# Fitting a minibinder to a greasy patch ringed with positive charge

How does a small protein cover exposed leucines and a phenylalanine when lysines and an arginine surround them? Nonpolar side chains gain from being buried, while charged ones need either water or a partner, and a binder has to accommodate both within a few helical turns.

That is the problem posed by a mostly helical site on our target, a ribosomal protein eL8/eL30/eS12/Gadd45 domain-containing protein. The design is an 85-residue minibinder that meets it with helices 2 and 4. All structures and binding effects here are computed predictions rather than measurements.

Target sequence: MNKQKLSNLLGLAQRAGKLISGEELVIKAIQEGKAKLVFLANDAASNLTKKVTDKGHYYEVQVSTVFSTLELSTAIGRARKVVAVVDAGFSKKMRSLME

Starting binder: MSYREFYEALRRLFSSPIDESIFRAFAAIAYEESRRARSMLRNSSSEEDRERGRRILRNLRKAAEALERGEDQDKILELMKKVMQ

Structure prediction before any mutation:
């Protein structure tokens, strides 16, 4: 896995309007089937982690914890602890980089 | 390189079905950022905005040159990230 390439791709997805961020909106996106891949900061609070992980498992949406809050925020250019990729093409490319 | 030539080179580099969303995003961003940068240079009274516009065009030129040289997808992704900042 190349974290730098994945980070760059997250930045592109953000600029292209293909990310949804924030706990409530990401949970909604998971439930509605819009979330194709979720990134959850590996240093997020335990209640957020449990909620997102449980919803991802239930709705069969992959949740990745490869990034810290700092790394995720740097990739996107905004402070974020959880984001959903809502585009199939971006999510497939990101998964290919995650192996 | 013209925008049309840039678009065609980008399409060739990101031609796989898995790359379709990335290709469309890069094409749109290059077009929009080029227009925005030119407007900043022409219309803004702020030197900060004009310098940002110059930086955007410089980075777009770097991406265009990399496409011309046949650089790979990873290099273009890296360079286009700089256009967005």
């Amino acid at each position: 896995m190349n974290k730098q390439k994945l980070s760059n791709l997250l930045g592109l997805a953000q600029r292209a309007g293909k990310l949804i961020s924030g706990e409530e909106l990401v949970i909604k996106a998971i439930q509605e089937g819009k979330a194709k891949l979720v990134f959850l900061a590996n240093d997020a609070a335990s209640n957020l982690t449990k909620k997102v992980t449980d919803k991802g498992h239930y709705y069969e949406v992959q949740v990745s914890t490869v990034f810290s809050t700092l790394e995720l925020s740097t990739a996107i250019g905004r402070a974020r602890k959880v984001v959903a990729v809502v585009d199939a093409g971006f999510s497939k490319k990101m998964r290919s980089l995650m192996e | 390189m013209s925008y049309r030539e840039f678009y065609e080179a980008l399409r060739r580099l990101f031609s796989s079905p898995i790359d379709e969303s990335i290709f469309r995003a890069f094409a749109a961003i290059a077009y929009e950022e080029s227009r925005r940068a030119r407007s900043m240079l022409r219309n803004s009274s702020s030197e900060e905005d004009r310098e940002r516009g110059r930086r955007i065009l410089r980075n777009l030129r770097k991406a265009a040159e990399a496409l011309e040289r046949g650089e790979d997808q990873d290099k273009i992704l890296e360079l286009m990230k700089k256009v967005m900042q």

Each variant is built on, and compared with, the best design so far, called the template.

## 1. E33D and D74G

In the starting binder, E33 on helix 2 forms a salt bridge with target R15, and D74 on helix 4 forms one with target K5. Should the variant carrying E33D and D74G bind worse than the template?

Yes, it is predicted to bind far worse, and no reliable complex emerges. Shortening one acid and removing the other may break both bridges, and glycine may loosen the helix, but the two mutations' effects cannot be separated.

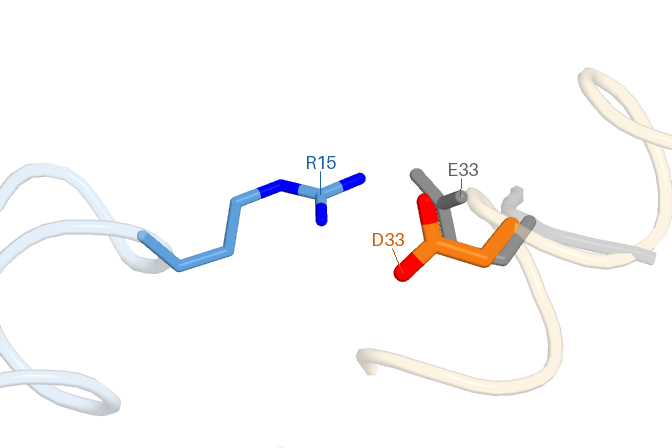
E33D laid onto the template's pose near target R15, with the old side chain gray, the new one orange and the target's residues blue. Throughout, dashed lines are the polar contacts of just the one model drawn; the text counts only contacts that most of the models share.

## 2. I29D

Binder I29, on helix 2, rests against target R15. Is the effect of I29D on affinity positive, negative or null?

The predicted effect is strongly negative, leaving the binder without a convincing placement. An acid beside an arginine sounds attractive, but arginine also has a hydrocarbon stem. Isoleucine probably shelters that stem in a way that a short, charged aspartate cannot.

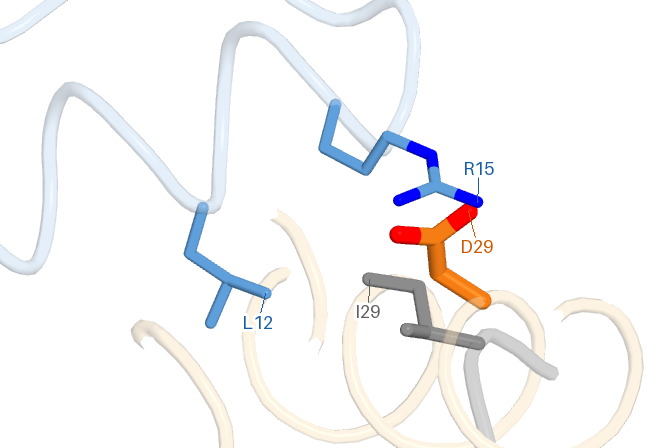
I29D laid onto the template's pose, with target L12 and R15.

## 3. D19Q

D19, on binder helix 2, pairs with the charge of target K93. Is D19Q likely to reinforce the interaction?

No, the prediction is that it badly undermines it, and the binding geometry becomes uncertain. Glutamine can hydrogen-bond but is neutral, so the cost may come from losing negative charge near the target's lysines, or from disturbing the binder's own helix.

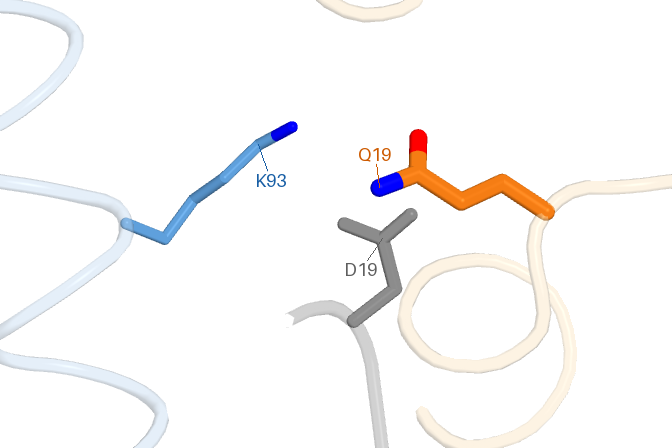
D19Q laid onto the template's pose beside target K93.

## 4. L77I

On helix 4, binder L77 lies against target N8 and L9. Does L77I improve binding, or is it a liability?

It greatly improves predicted binding, and this variant becomes the template. I77 touches target L9 and K93, and helix 2 shifts its contacts too. Binder I18 gains target A88 and G89, binder I22 trades L9 for G89, and binder S21 leaves F90. Moving a branch closer to the backbone seems to reseat the whole binder. The bridge from binder D19 to target K93 also disappears, so that pairing alone may not explain the D19Q result.

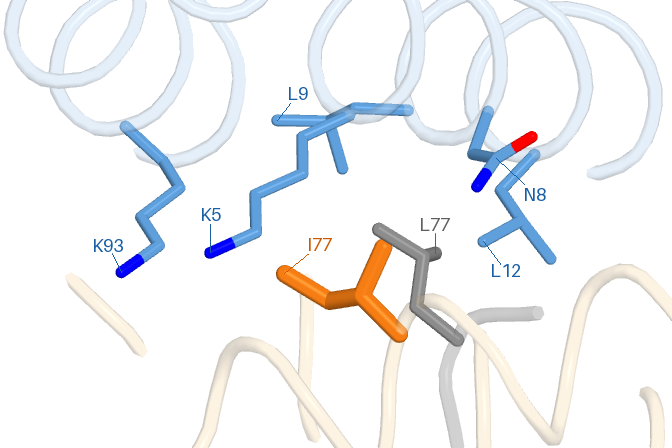
L77I among target K5, N8, L9, L12 and K93.

## 5. E78F

Binder E78, on helix 4, only grazes target N8. Should we expect the E78F variant to bind worse than the template?

Yes, its computed binding is worse. F78 likewise makes little contact with N8, while binder M80 loses its hold on target L12. The contacts offer no clear explanation, though exchanging an acid for a ring with little to bury against may be unhelpful.

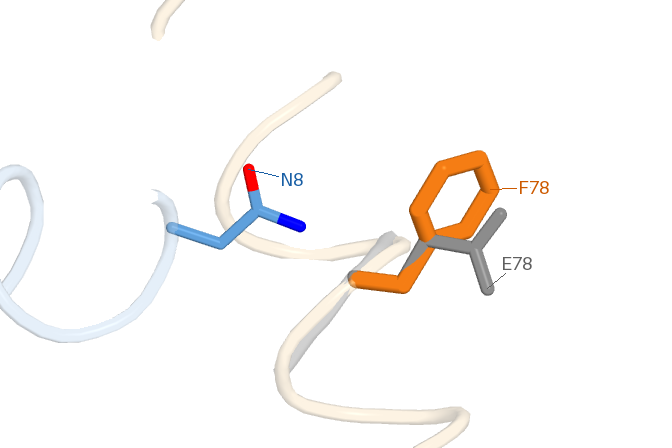
E78F next to target N8.

## 6. E33D and D74E

In the template, binder E33 bridges to target R15, and binder D74 to both K5 and K93. E33D and D74E keep the charges but alter their reach. Is their effect on affinity positive, negative or null?

It is predicted to be very negative, with no dependable bound arrangement. E33D has now appeared in two poor variants, suggesting that position 33 needs glutamate's length, but both also change position 74.

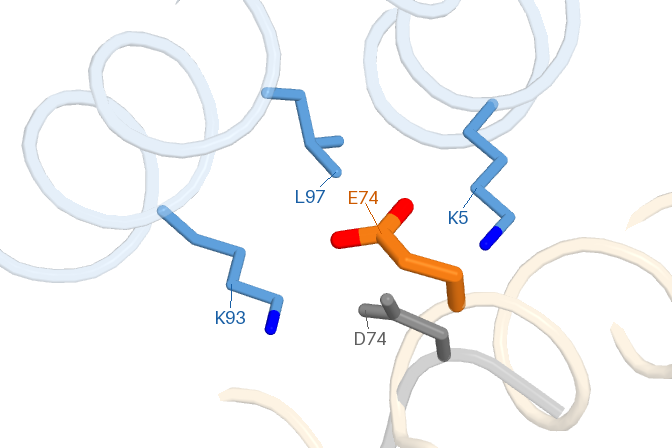
D74E laid onto the template's pose, with target K5, K93 and L97.

## 7. F26S and D74S

Binder F26, on helix 2, covers target L12, while binder D74 pairs with K5 and K93. Are F26S and D74S likely to strengthen the interaction?

No, they are expected to weaken it severely, and the binder cannot be placed with confidence. Small, neutral serines would give up both nonpolar cover and charge pairing. Either loss could be responsible.

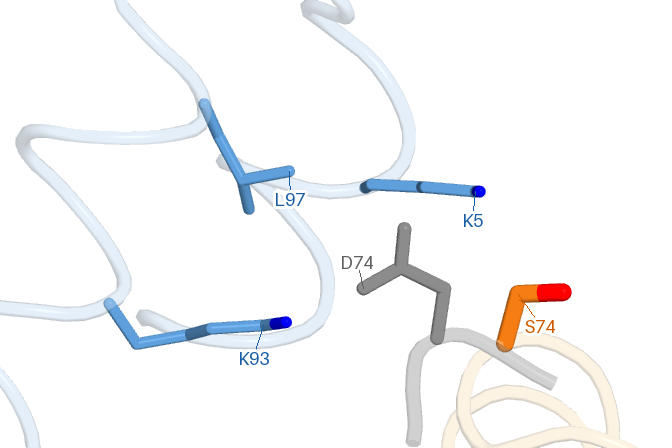
D74S with target K5, K93 and L97.

## 8. K81A

K81, on binder helix 4, leans on target N8. Is K81A an aid to binding or a liability?

It brings a large predicted improvement and joins L77I in the template. A81 keeps the contact with N8 and also touches target L12. Alanine favors helices and may allow a closer approach, and the mutation removes a positive charge facing an already positive surface.

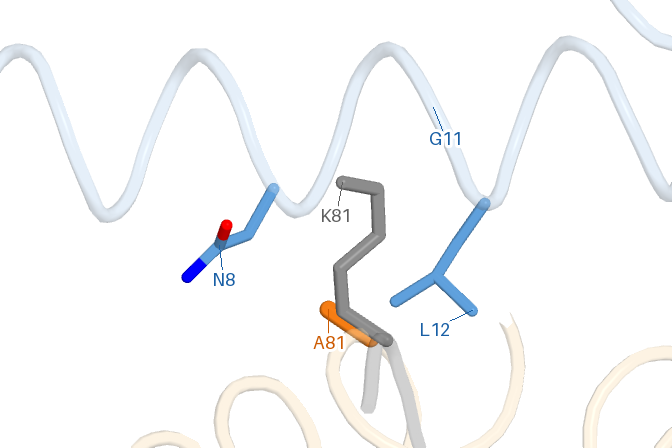
K81A with target N8, G11 and L12.

## 9. F26W

The ring of binder F26 still sits on target L12. Should the F26W variant bind worse than the template?

Yes, far worse by prediction. W26 makes no consistent contact with the target. Among other shifts, binder I29 picks up L12 and binder I18 loses A88 and K92. The larger ring probably cannot fit where phenylalanine does.

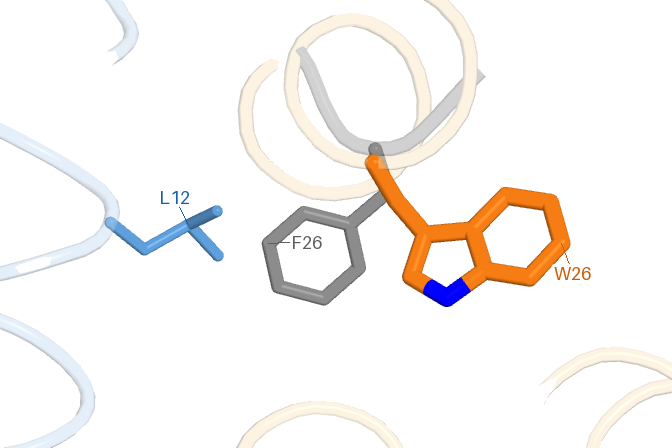
F26W beside target L12.

## 10. M84W

Near the end of helix 4, binder M84 spans target L12 and R15. Does M84W have a positive, negative or null effect on affinity?

The computed effect is sharply negative. W84 keeps R15 but loses L12, and binder I29 comes away from R15. Binder I18 and I22 also lose A88 and G89, respectively. A bulky, rigid ring may wedge into space that flexible methionine fills comfortably.

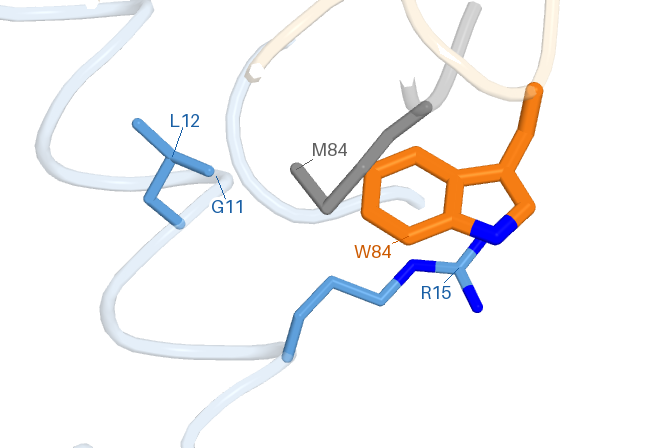
M84W with target G11, L12 and R15.

## 11. A81R and M84H

Binder A81 touches target N8 and L12, and binder M84 touches L12 and R15. Are A81R and M84H likely to reinforce the interface?

No, modelled binding is much weaker, and no trustworthy complex forms. Arginine restores length and positive charge at position 81, while histidine brings a polar ring toward a leucine. Both are plausible culprits, and this variant cannot distinguish them.

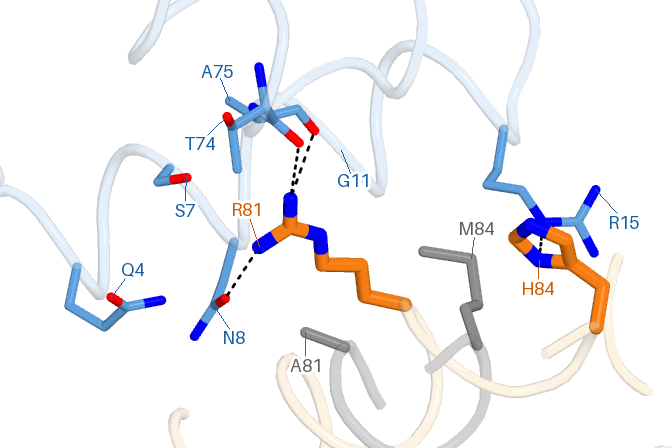
A81R and M84H with target residues including N8, G11 and R15.

## 12. Q73K

Binder Q73, on helix 4, makes only glancing contact with target K93 in this template. Does Q73K help binding or hinder it?

It is a serious predicted liability. K73 finds no steady partner, binder E33 stops packing against R15, and binder M80 leaves L12. Repulsion between the new lysine and target K93 is a likely cause, since charges interact without touching.

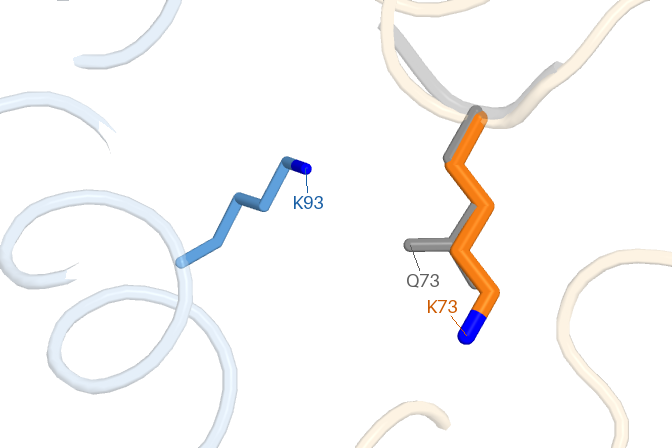
Q73K near target K93.

## 13. D74E and I77L

Binder D74 now bridges to target K93, and binder I77 contacts L9 and K93. Should a variant with D74E and I77L bind worse than the template?

Yes, it is expected to bind worse. E74 pairs with target K5 instead, and L77 retains its predecessor's partners, but binder A25, E33 and M80 lose packing against F90, R15 and L12, respectively. Undoing L77I probably contributes, given variant 4, although D74E's share is unknown.

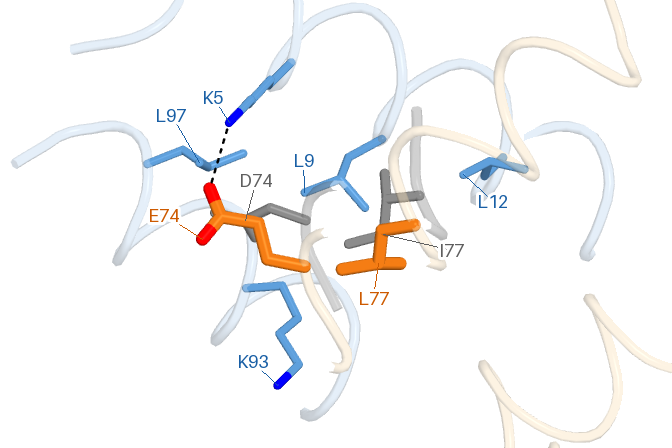
I77L and D74E with target K5, L9, L12, K93 and L97.

## 14. E78D

Binder E78 remains at the fringe, just brushing target N8. Is the effect of E78D on affinity positive, negative or null?

The predicted effect is about null, so the template keeps E78. D78 gains a salt bridge with target K5 and binder Q73 settles against K93, while binder M80 loses L12. These changes may cancel, or a bridge at the watery edge may be worth little.

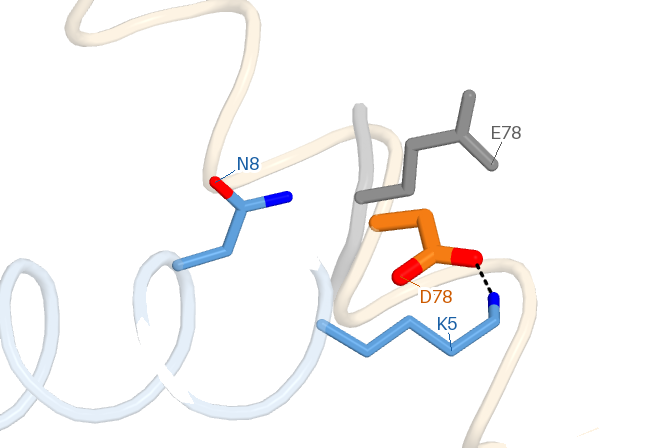
E78D with target K5 and N8.

## 15. I18E

On helix 2, binder I18 lies across target A88, G89 and K92. Is I18E likely to reinforce the interaction?

No, computed binding stays much as it is, and the mutation is not carried forward. E18 gives up A88 and G89 but forms a salt bridge with K92, which may offset the lost packing.

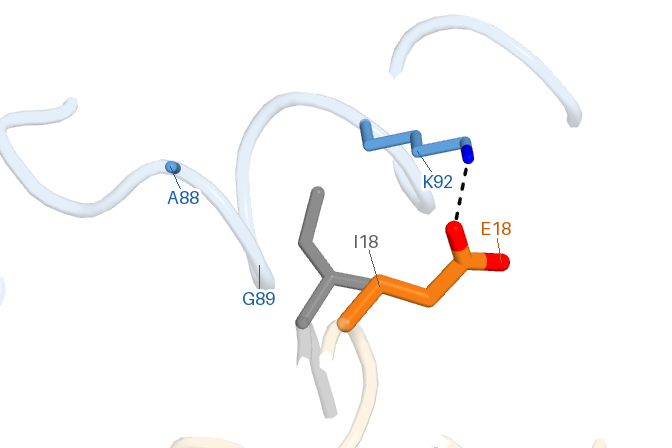
I18E with target A88, G89 and K92.

## 16. I18L

I18L replaces the same binder isoleucine, resting on target A88, G89 and K92, with its isomer. Does that improve binding, or is it a liability?

Neither: it is predicted to be roughly neutral, and I18 stays. L18 touches only K92, with no salt bridge to compensate. Taken with I18E, this suggests that the contacts from this position to A88 and G89 contribute little.

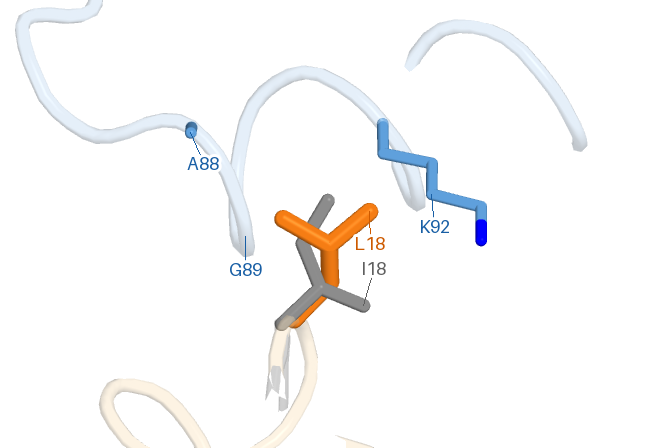
I18L with target A88, G89 and K92.

## 17. F26I and M84V

Binder F26 and M84 both contact target L12, and M84 also reaches R15. Should the variant with F26I and M84V bind worse than the template?

No, it is predicted to bind better, and both mutations are kept. I26 holds on to L12, V84 touches only R15, and binder I77 gains N8 and L12. Some packing by binder I18, I22 and E33 is lost. Smaller branched side chains may let helix 4 settle more snugly, though neither mutation can be credited alone.

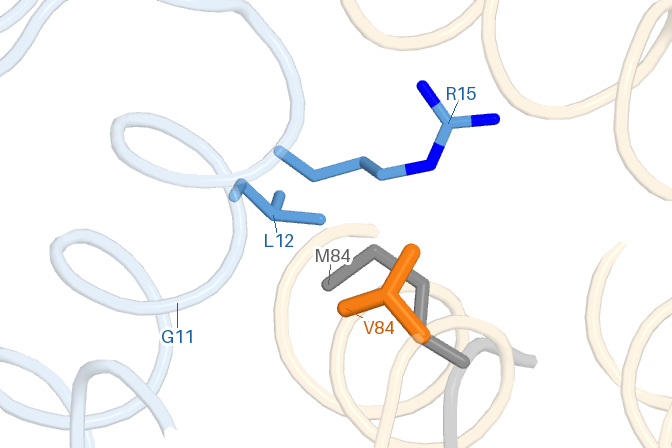
M84V with target G11, L12 and R15.

## What this target wants from a binder

The best design of the series carries F26I, L77I, K81A and M84V. Its interface is modelled with confidence, and it is predicted to bind far better than the start.

Final binder: MSYREFYEALRRLFSSPIDESIFRAIAAIAYEESRRARSMLRNSSSEEDRERGRRILRNLRKAAEALERGEDQDKIIELMAKVVQ

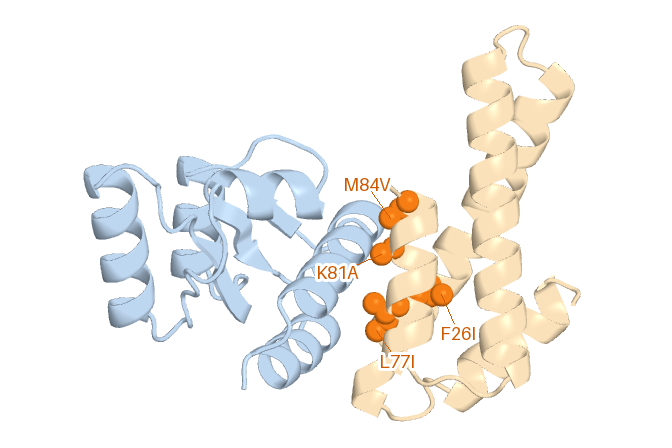
The final complex, with the target pale blue, the binder pale orange and the side chains that differ from the start as orange spheres.

The predictions favor compact nonpolar side chains at the center. Binder I26, I77 and M80 gather around target L12, binder I22 and A25 cover F90, and binder I29 and V84 flank R15. The clearest individual preferences are isoleucine over leucine at 77 and alanine over lysine at 81.

Around that center, they favor acids and neutral polar groups. Binder E32 and E33 pair with target R15, and binder D74 with K5 and K93, while binder S21 and Q73 hydrogen-bond to D87 and K93, respectively. Binder D19 is worth keeping, as E33 and D74 appear to be, although those two are only ever changed in double mutants. Position 18 is more forgiving, and 78 accepts either acid.

The predictions disfavor tryptophan at binder positions 26 and 84, phenylalanine at 78, aspartate at 29, and lysine at 73 or 81. Across the site, they reward a close nonpolar fit over added bulk, with negative charge kept to the rim.